The starting design is a 66-residue helical minibinder, modelled with its first and third helices lying against restriction endonuclease subunit S from Enterococcus. Structures and binding changes alike are computed here, not measured at the bench.

Target sequence: MMNSDFMDTLLDGVEVEWVPLNKVVKTVTAPTKVKKEIYREKGKIPIIDQGITFIAGYTDEDLEPVNEDDYIVFGDHSEHIKYVDFAFIQGADGLKILKSKFANTKYVYYAFVNFYQKELNYKRHWSSAKETLIPIPCPDNPEKSVLLQSFK

Starting binder: MTKQEKFLEIAKYFKENPEAYKALMKAMYGVEASDPNLANISILALIMLNKGKTAEDVKKMAKEAQ

On binder helix 1, Q4, F7 and L8 gather around target W18, while K3, Q4 and F7 meet target F115. Helix 2 brings M25 and Y29 to target L147. Helix 3 runs from target P137 and D140 across Y107 to N114, which hydrogen-bonds to the backbone of binder L46 and N50. Each mutant is built on the incumbent, the best design so far.

The K15Y change seems to hurt predicted binding. Binder K15, on helix 1, rests against target loop residue G13, and with tyrosine the complex has no reliable arrangement. A rigid ring may suit this loop less than a flexible, charged chain.

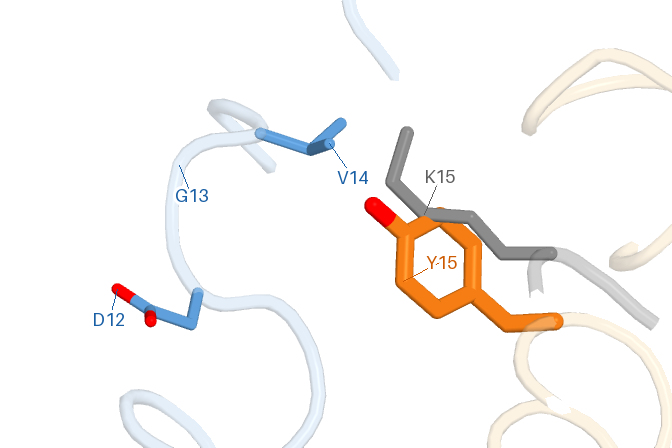
K15Y beside target D12, G13 and V14, with the old side chain gray, the new one orange and target residues blue. These views use one predicted model apiece and draw its polar contacts as dashes; a bond that most other predictions lack is treated as absent in the text.

Following F7L+A11S, the binder is predicted to bind more weakly. Binder F7 sits among target W18, F115 and P135, and binder A11 grazes target V14. The mutant cannot be placed with confidence. Losing an aromatic ring and adding a hydroxyl could each harm this nonpolar contact, but their effects are not separated.

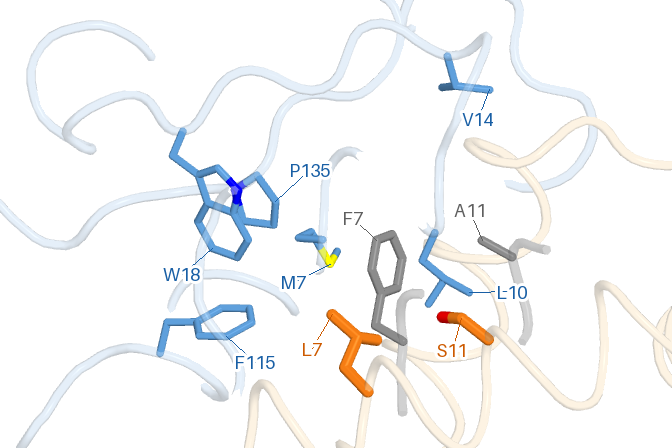
F7L+A11S with target V14, W18, F115 and P135.

The Y29M mutant is expected to bind about as well as the incumbent. This helix 2 position trades target L147 for F151, while binder L44 and I47 lose target L147 and binder K12 loses target L11. The new hydrophobic contact may offset the losses, and Y29 stays.

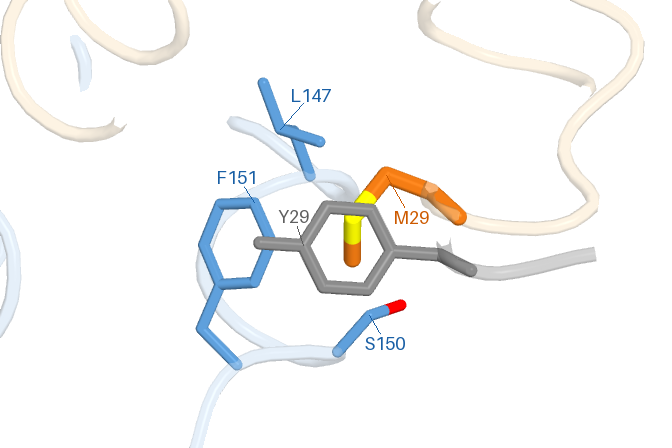
Y29M near target L147, S150 and F151.

Should Q4M be adopted, the target is predicted to be held more weakly. Binder Q4 lies against target M2, W18 and F115, seemingly good company for methionine, yet the mutant finds no dependable placement. The polar tip of glutamine may matter here.

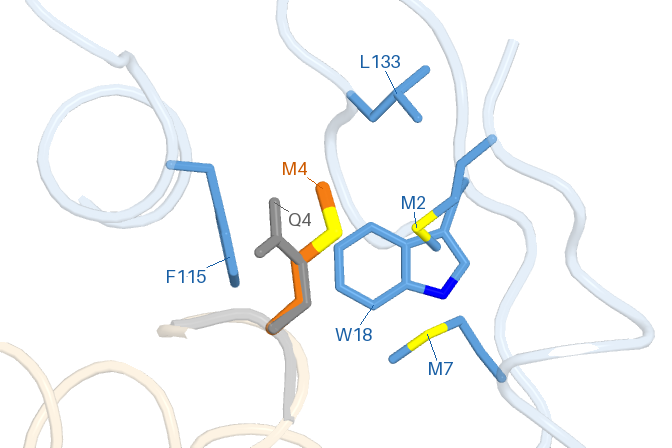
Q4M among target M2, W18, F115 and L133.

Evaluated next is N40H+S42I, which is computed to bind more weakly than the incumbent. On helix 3, N40 hydrogen-bonds to target S145, and S42 only skims target V16, Y107 and P137. The mutant's docking is uncertain, so a lost hydrogen bond and an ill-fitting branched side chain both remain possible causes.

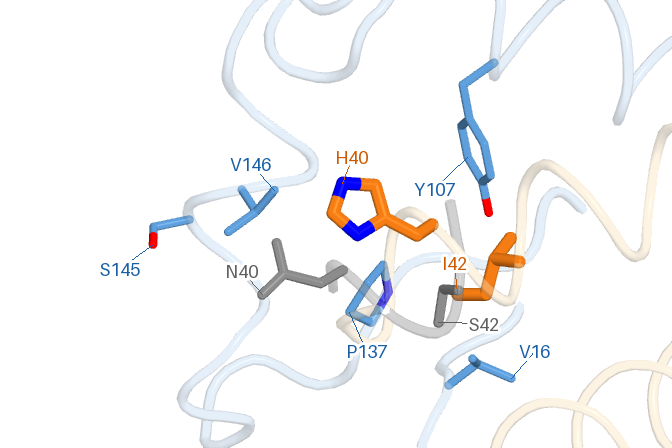
N40H+S42I with target V16, Y107, P137 and S145.

K12M+L49G renders the binder less potent in predicted binding. Binder K12 touches target L11, and binder L49 covers target N114 and F115; no trustworthy complex emerges for the mutant. Glycine removes a side chain and tends to loosen helices, although K12M may share the blame.

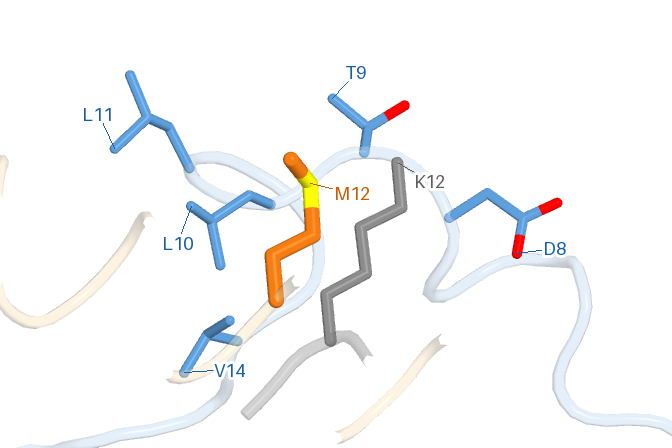
K12M beside target L10, L11 and V14.

The S42L change seems to help predicted binding. Where serine hardly reaches the target, leucine settles against target Y107 and P137, plausibly filling a hydrophobic gap. The binder shifts, bringing I47 to target Y110 and K3 closer against target N114, while helix 2 leaves target L147 and binder N37 leaves target D140. S42L is carried forward.

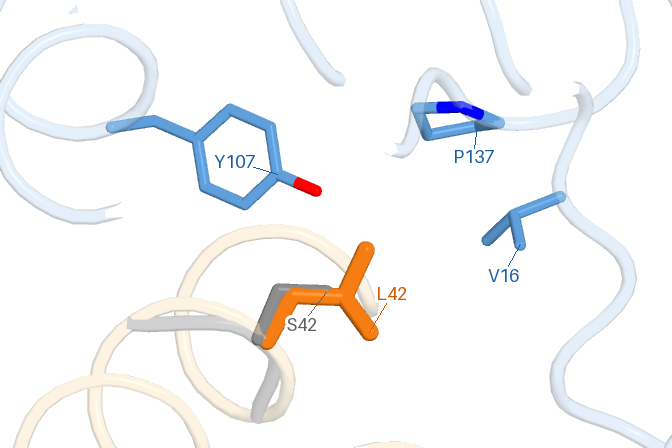
S42L with target V16, Y107 and P137, the old binder laid onto the new pose.

Following K3T, predicted binding is about as strong as before. Binder K3 touches target N114 and F115 and hydrogen-bonds to the backbone of the former, whereas threonine keeps only the F115 contact. That hydrogen bond appears dispensable, but with nothing gained, K3 stays.

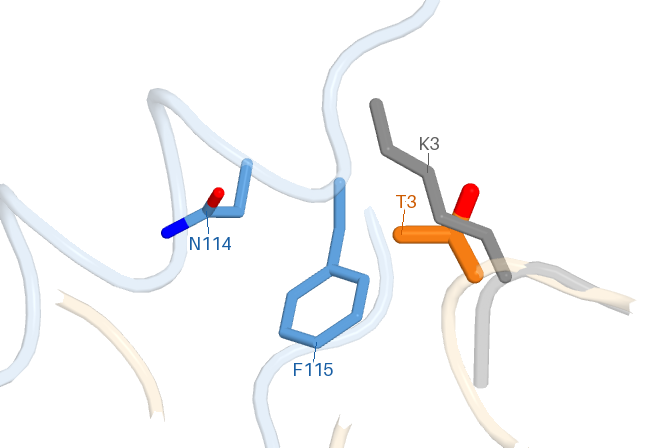
K3T beside target N114 and F115.

The L49Y mutant is expected to bind far less avidly than the incumbent. Leucine at this helix 3 position fits against target N114 and F115, and tyrosine leaves the binder without a convincing pose. Its larger, rigid side chain may not fit the same space.

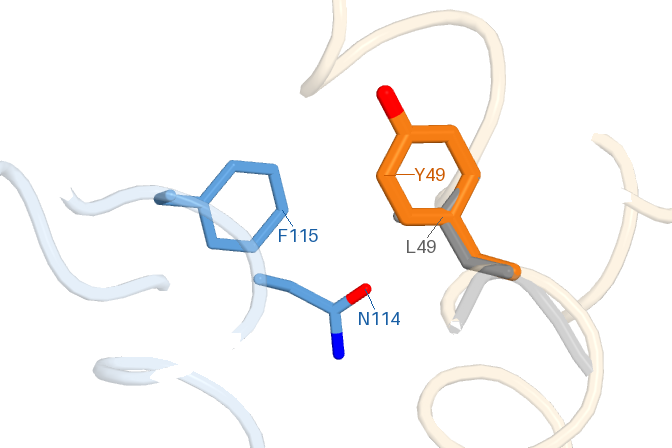
L49Y with target N114 and F115, the mutant laid onto the earlier design's pose.

Should K15E+L49A be adopted, the modelled hold on the target is far weaker. In the incumbent, K15 meets target G13 and V14, and L49 meets target N114 and F115; the mutant's contacts are too uncertain to read. Alanine offers less nonpolar surface, and glutamate may be repelled by a target loop carrying D12 and E15. Either could account for the loss.

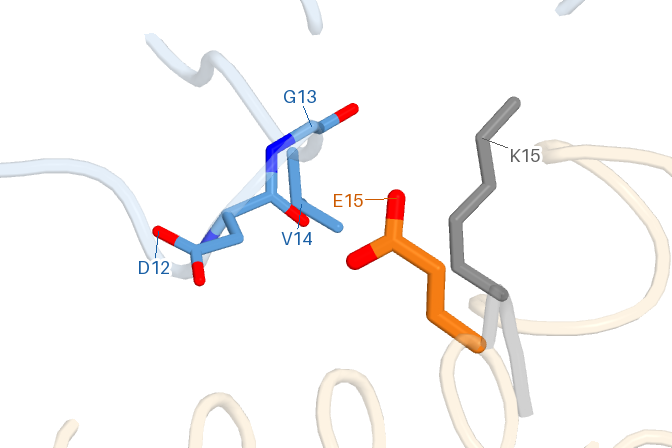
K15E beside target D12, G13 and V14.

Evaluated next is Q4R+N50K, which is computed to bind more strongly than the incumbent. Binder R4 keeps target W18 but gives up F115, and arginine's flat, charged end generally pairs well with aromatic rings. Binder K50 retains the backbone hydrogen bond to target N114 and adds contacts with target Y110 and V113, probably through its longer hydrocarbon stem. Elsewhere, binder L8 moves from target L11 to D8, binder K15 gains target L11, and binder K3 and L46 lose packing against target N114 and F115, respectively. Neither mutation can be credited alone, and both are carried forward.

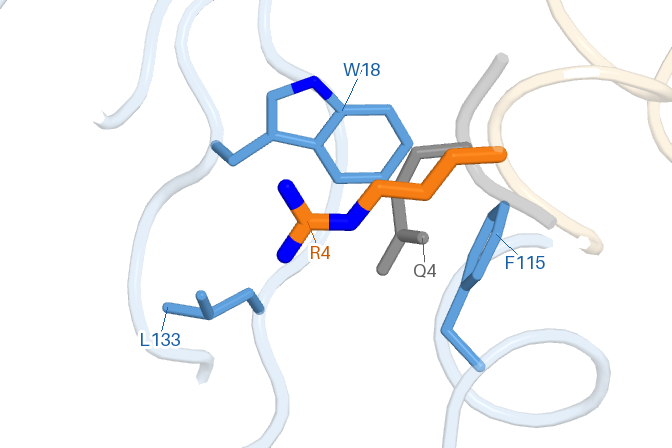
Q4R with target W18, F115 and L133.

L42V renders the binder far less potent in predicted binding. Leucine spans target Y107 and P137, while the valine mutant has no reliable placement. Valine is shorter and branches next to the backbone, so reach and shape seem to matter beyond hydrophobicity. This also fits the weaker serine and the earlier double mutant carrying similarly branched isoleucine.

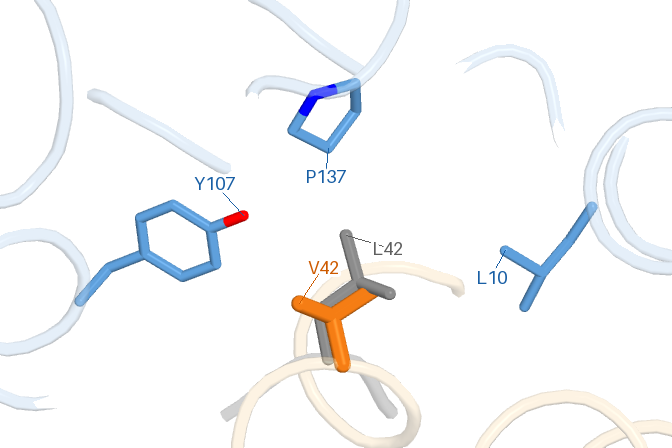
L42V near target L10, Y107 and P137.

The K12I change seems to hurt predicted binding badly. This helix 1 position switches from target L11 to L10, and binder L8 loses target D8. Lysine's charge may suit this acidic stretch of the target, but such modest contact changes do not explain so large a drop.

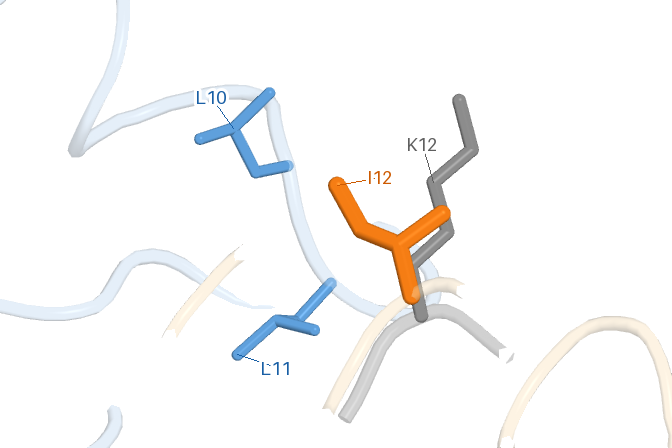
K12I beside target L10 and L11.

Following R4M, the binder is predicted to bind far more weakly. Arginine lies against target W18, and methionine again yields no credible complex. It has now lost to both glutamine and arginine, which suggests that binder position 4 needs a polar end on its long side chain.

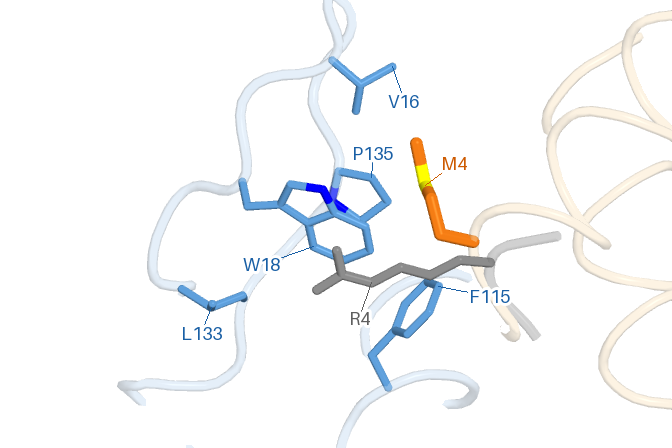
R4M among target W18, F115, L133 and P135.

The L49F mutant is expected to bind far less avidly than the incumbent. Phenylalanine touches target N114 and F115, as leucine does. Binder A11 and L42 gain target V14 and V16, respectively, while binder L8, K15 and L38 lose target D8, L11 and E143. These exchanges do not clearly explain the result, though together with L49Y it suggests that a ring fits poorly here, with or without a hydroxyl.

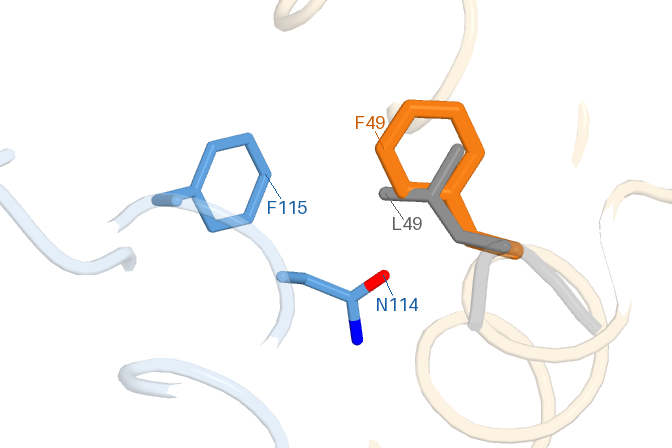
L49F beside target N114 and F115.

Should I43H be adopted, the target is predicted to be held far more tightly. Isoleucine on helix 3 touches target Y107 and F151, and histidine keeps both while adding target K106. A flat, polar ring may suit this mix of aromatic and charged neighbors. The binder also shifts: K3 regains target N114, L8 regains target L11, K15 moves from target L11 to G13, and L38 leaves target E143. The benefit may therefore be spread across the interface. I43H is carried forward.

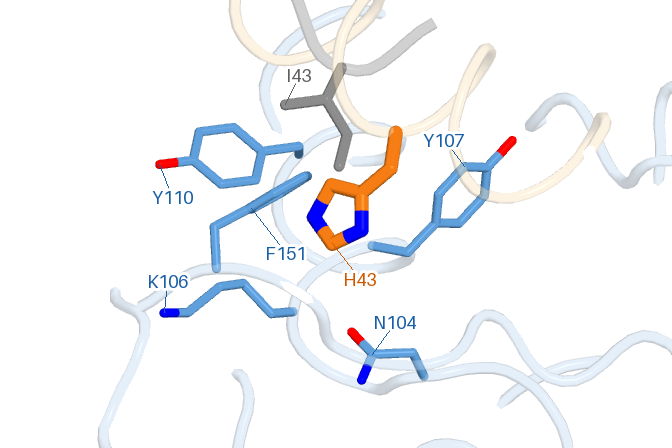
I43H among target K106, Y107, Y110 and F151.

Evaluated next is K50L, which is computed to bind about as strongly as the incumbent. Leucine preserves the contacts with target Y110 and V113 and the backbone hydrogen bond to target N114, so lysine's charge appears unnecessary. Binder H43 gains target Y110, while binder K3 and Y29 lose packing against target N114 and F151, respectively. K50 stays.

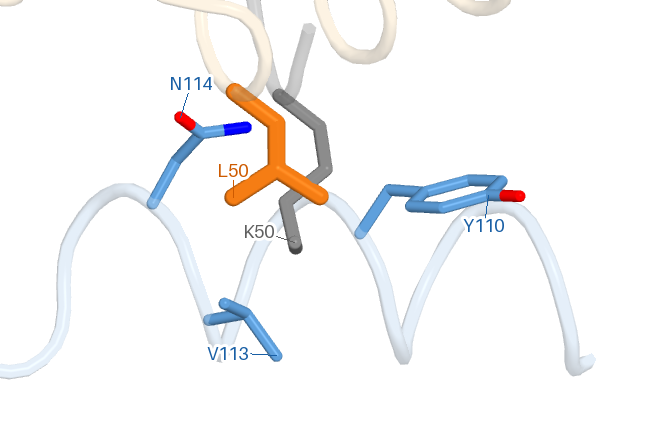
K50L with target Y110, V113 and N114.

The best design overall is Q4R+S42L+I43H+N50K, which has a confidently modelled interface and is predicted to bind far better than the start.

Final binder: MTKREKFLEIAKYFKENPEAYKALMKAMYGVEASDPNLANILHLALIMLKKGKTAEDVKKMAKEAQ

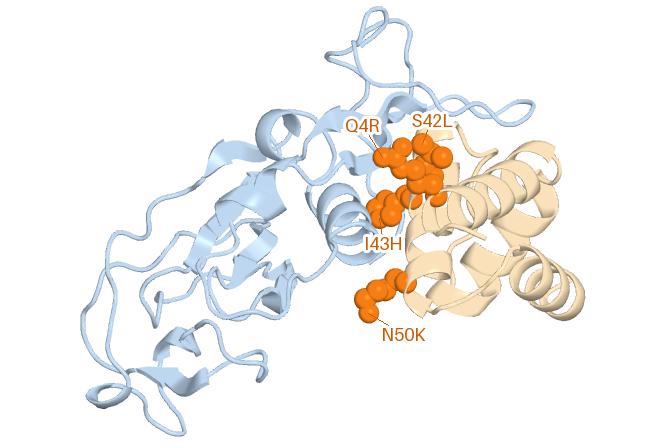
The whole final complex, with the target pale blue, the binder pale orange and side chains that differ from the start as orange spheres.

The predictions favor a binder that covers two aromatic patches on this target: W18 and F115 with helix 1, and Y107, Y110 and F151 mainly with helix 3. On helix 3, the clearest preferences are leucine at 42, reaching target Y107 and P137, and histidine at 43, beside target K106, Y107 and F151. Leucine is also preferred at 49, against target N114 and F115. Binder position 50 accepts lysine or leucine against target Y110 and V113, and its backbone, like that of the untested L46, hydrogen-bonds to target N114.

On helix 1, the predictions favor a long, polar-ended residue at 4 against target W18, and keeping the lysines at 12 and 15. Binder F7 also looks worth keeping, though it is only tested in a pair, while positions 3 and 29 tolerate threonine and methionine, respectively. The substitutions to avoid, as modelled, are methionine at 4, isoleucine at 12, tyrosine at 15, valine at 42 and aromatic rings at 49. Very small residues at 49 are suspect too, on the evidence of double mutants alone.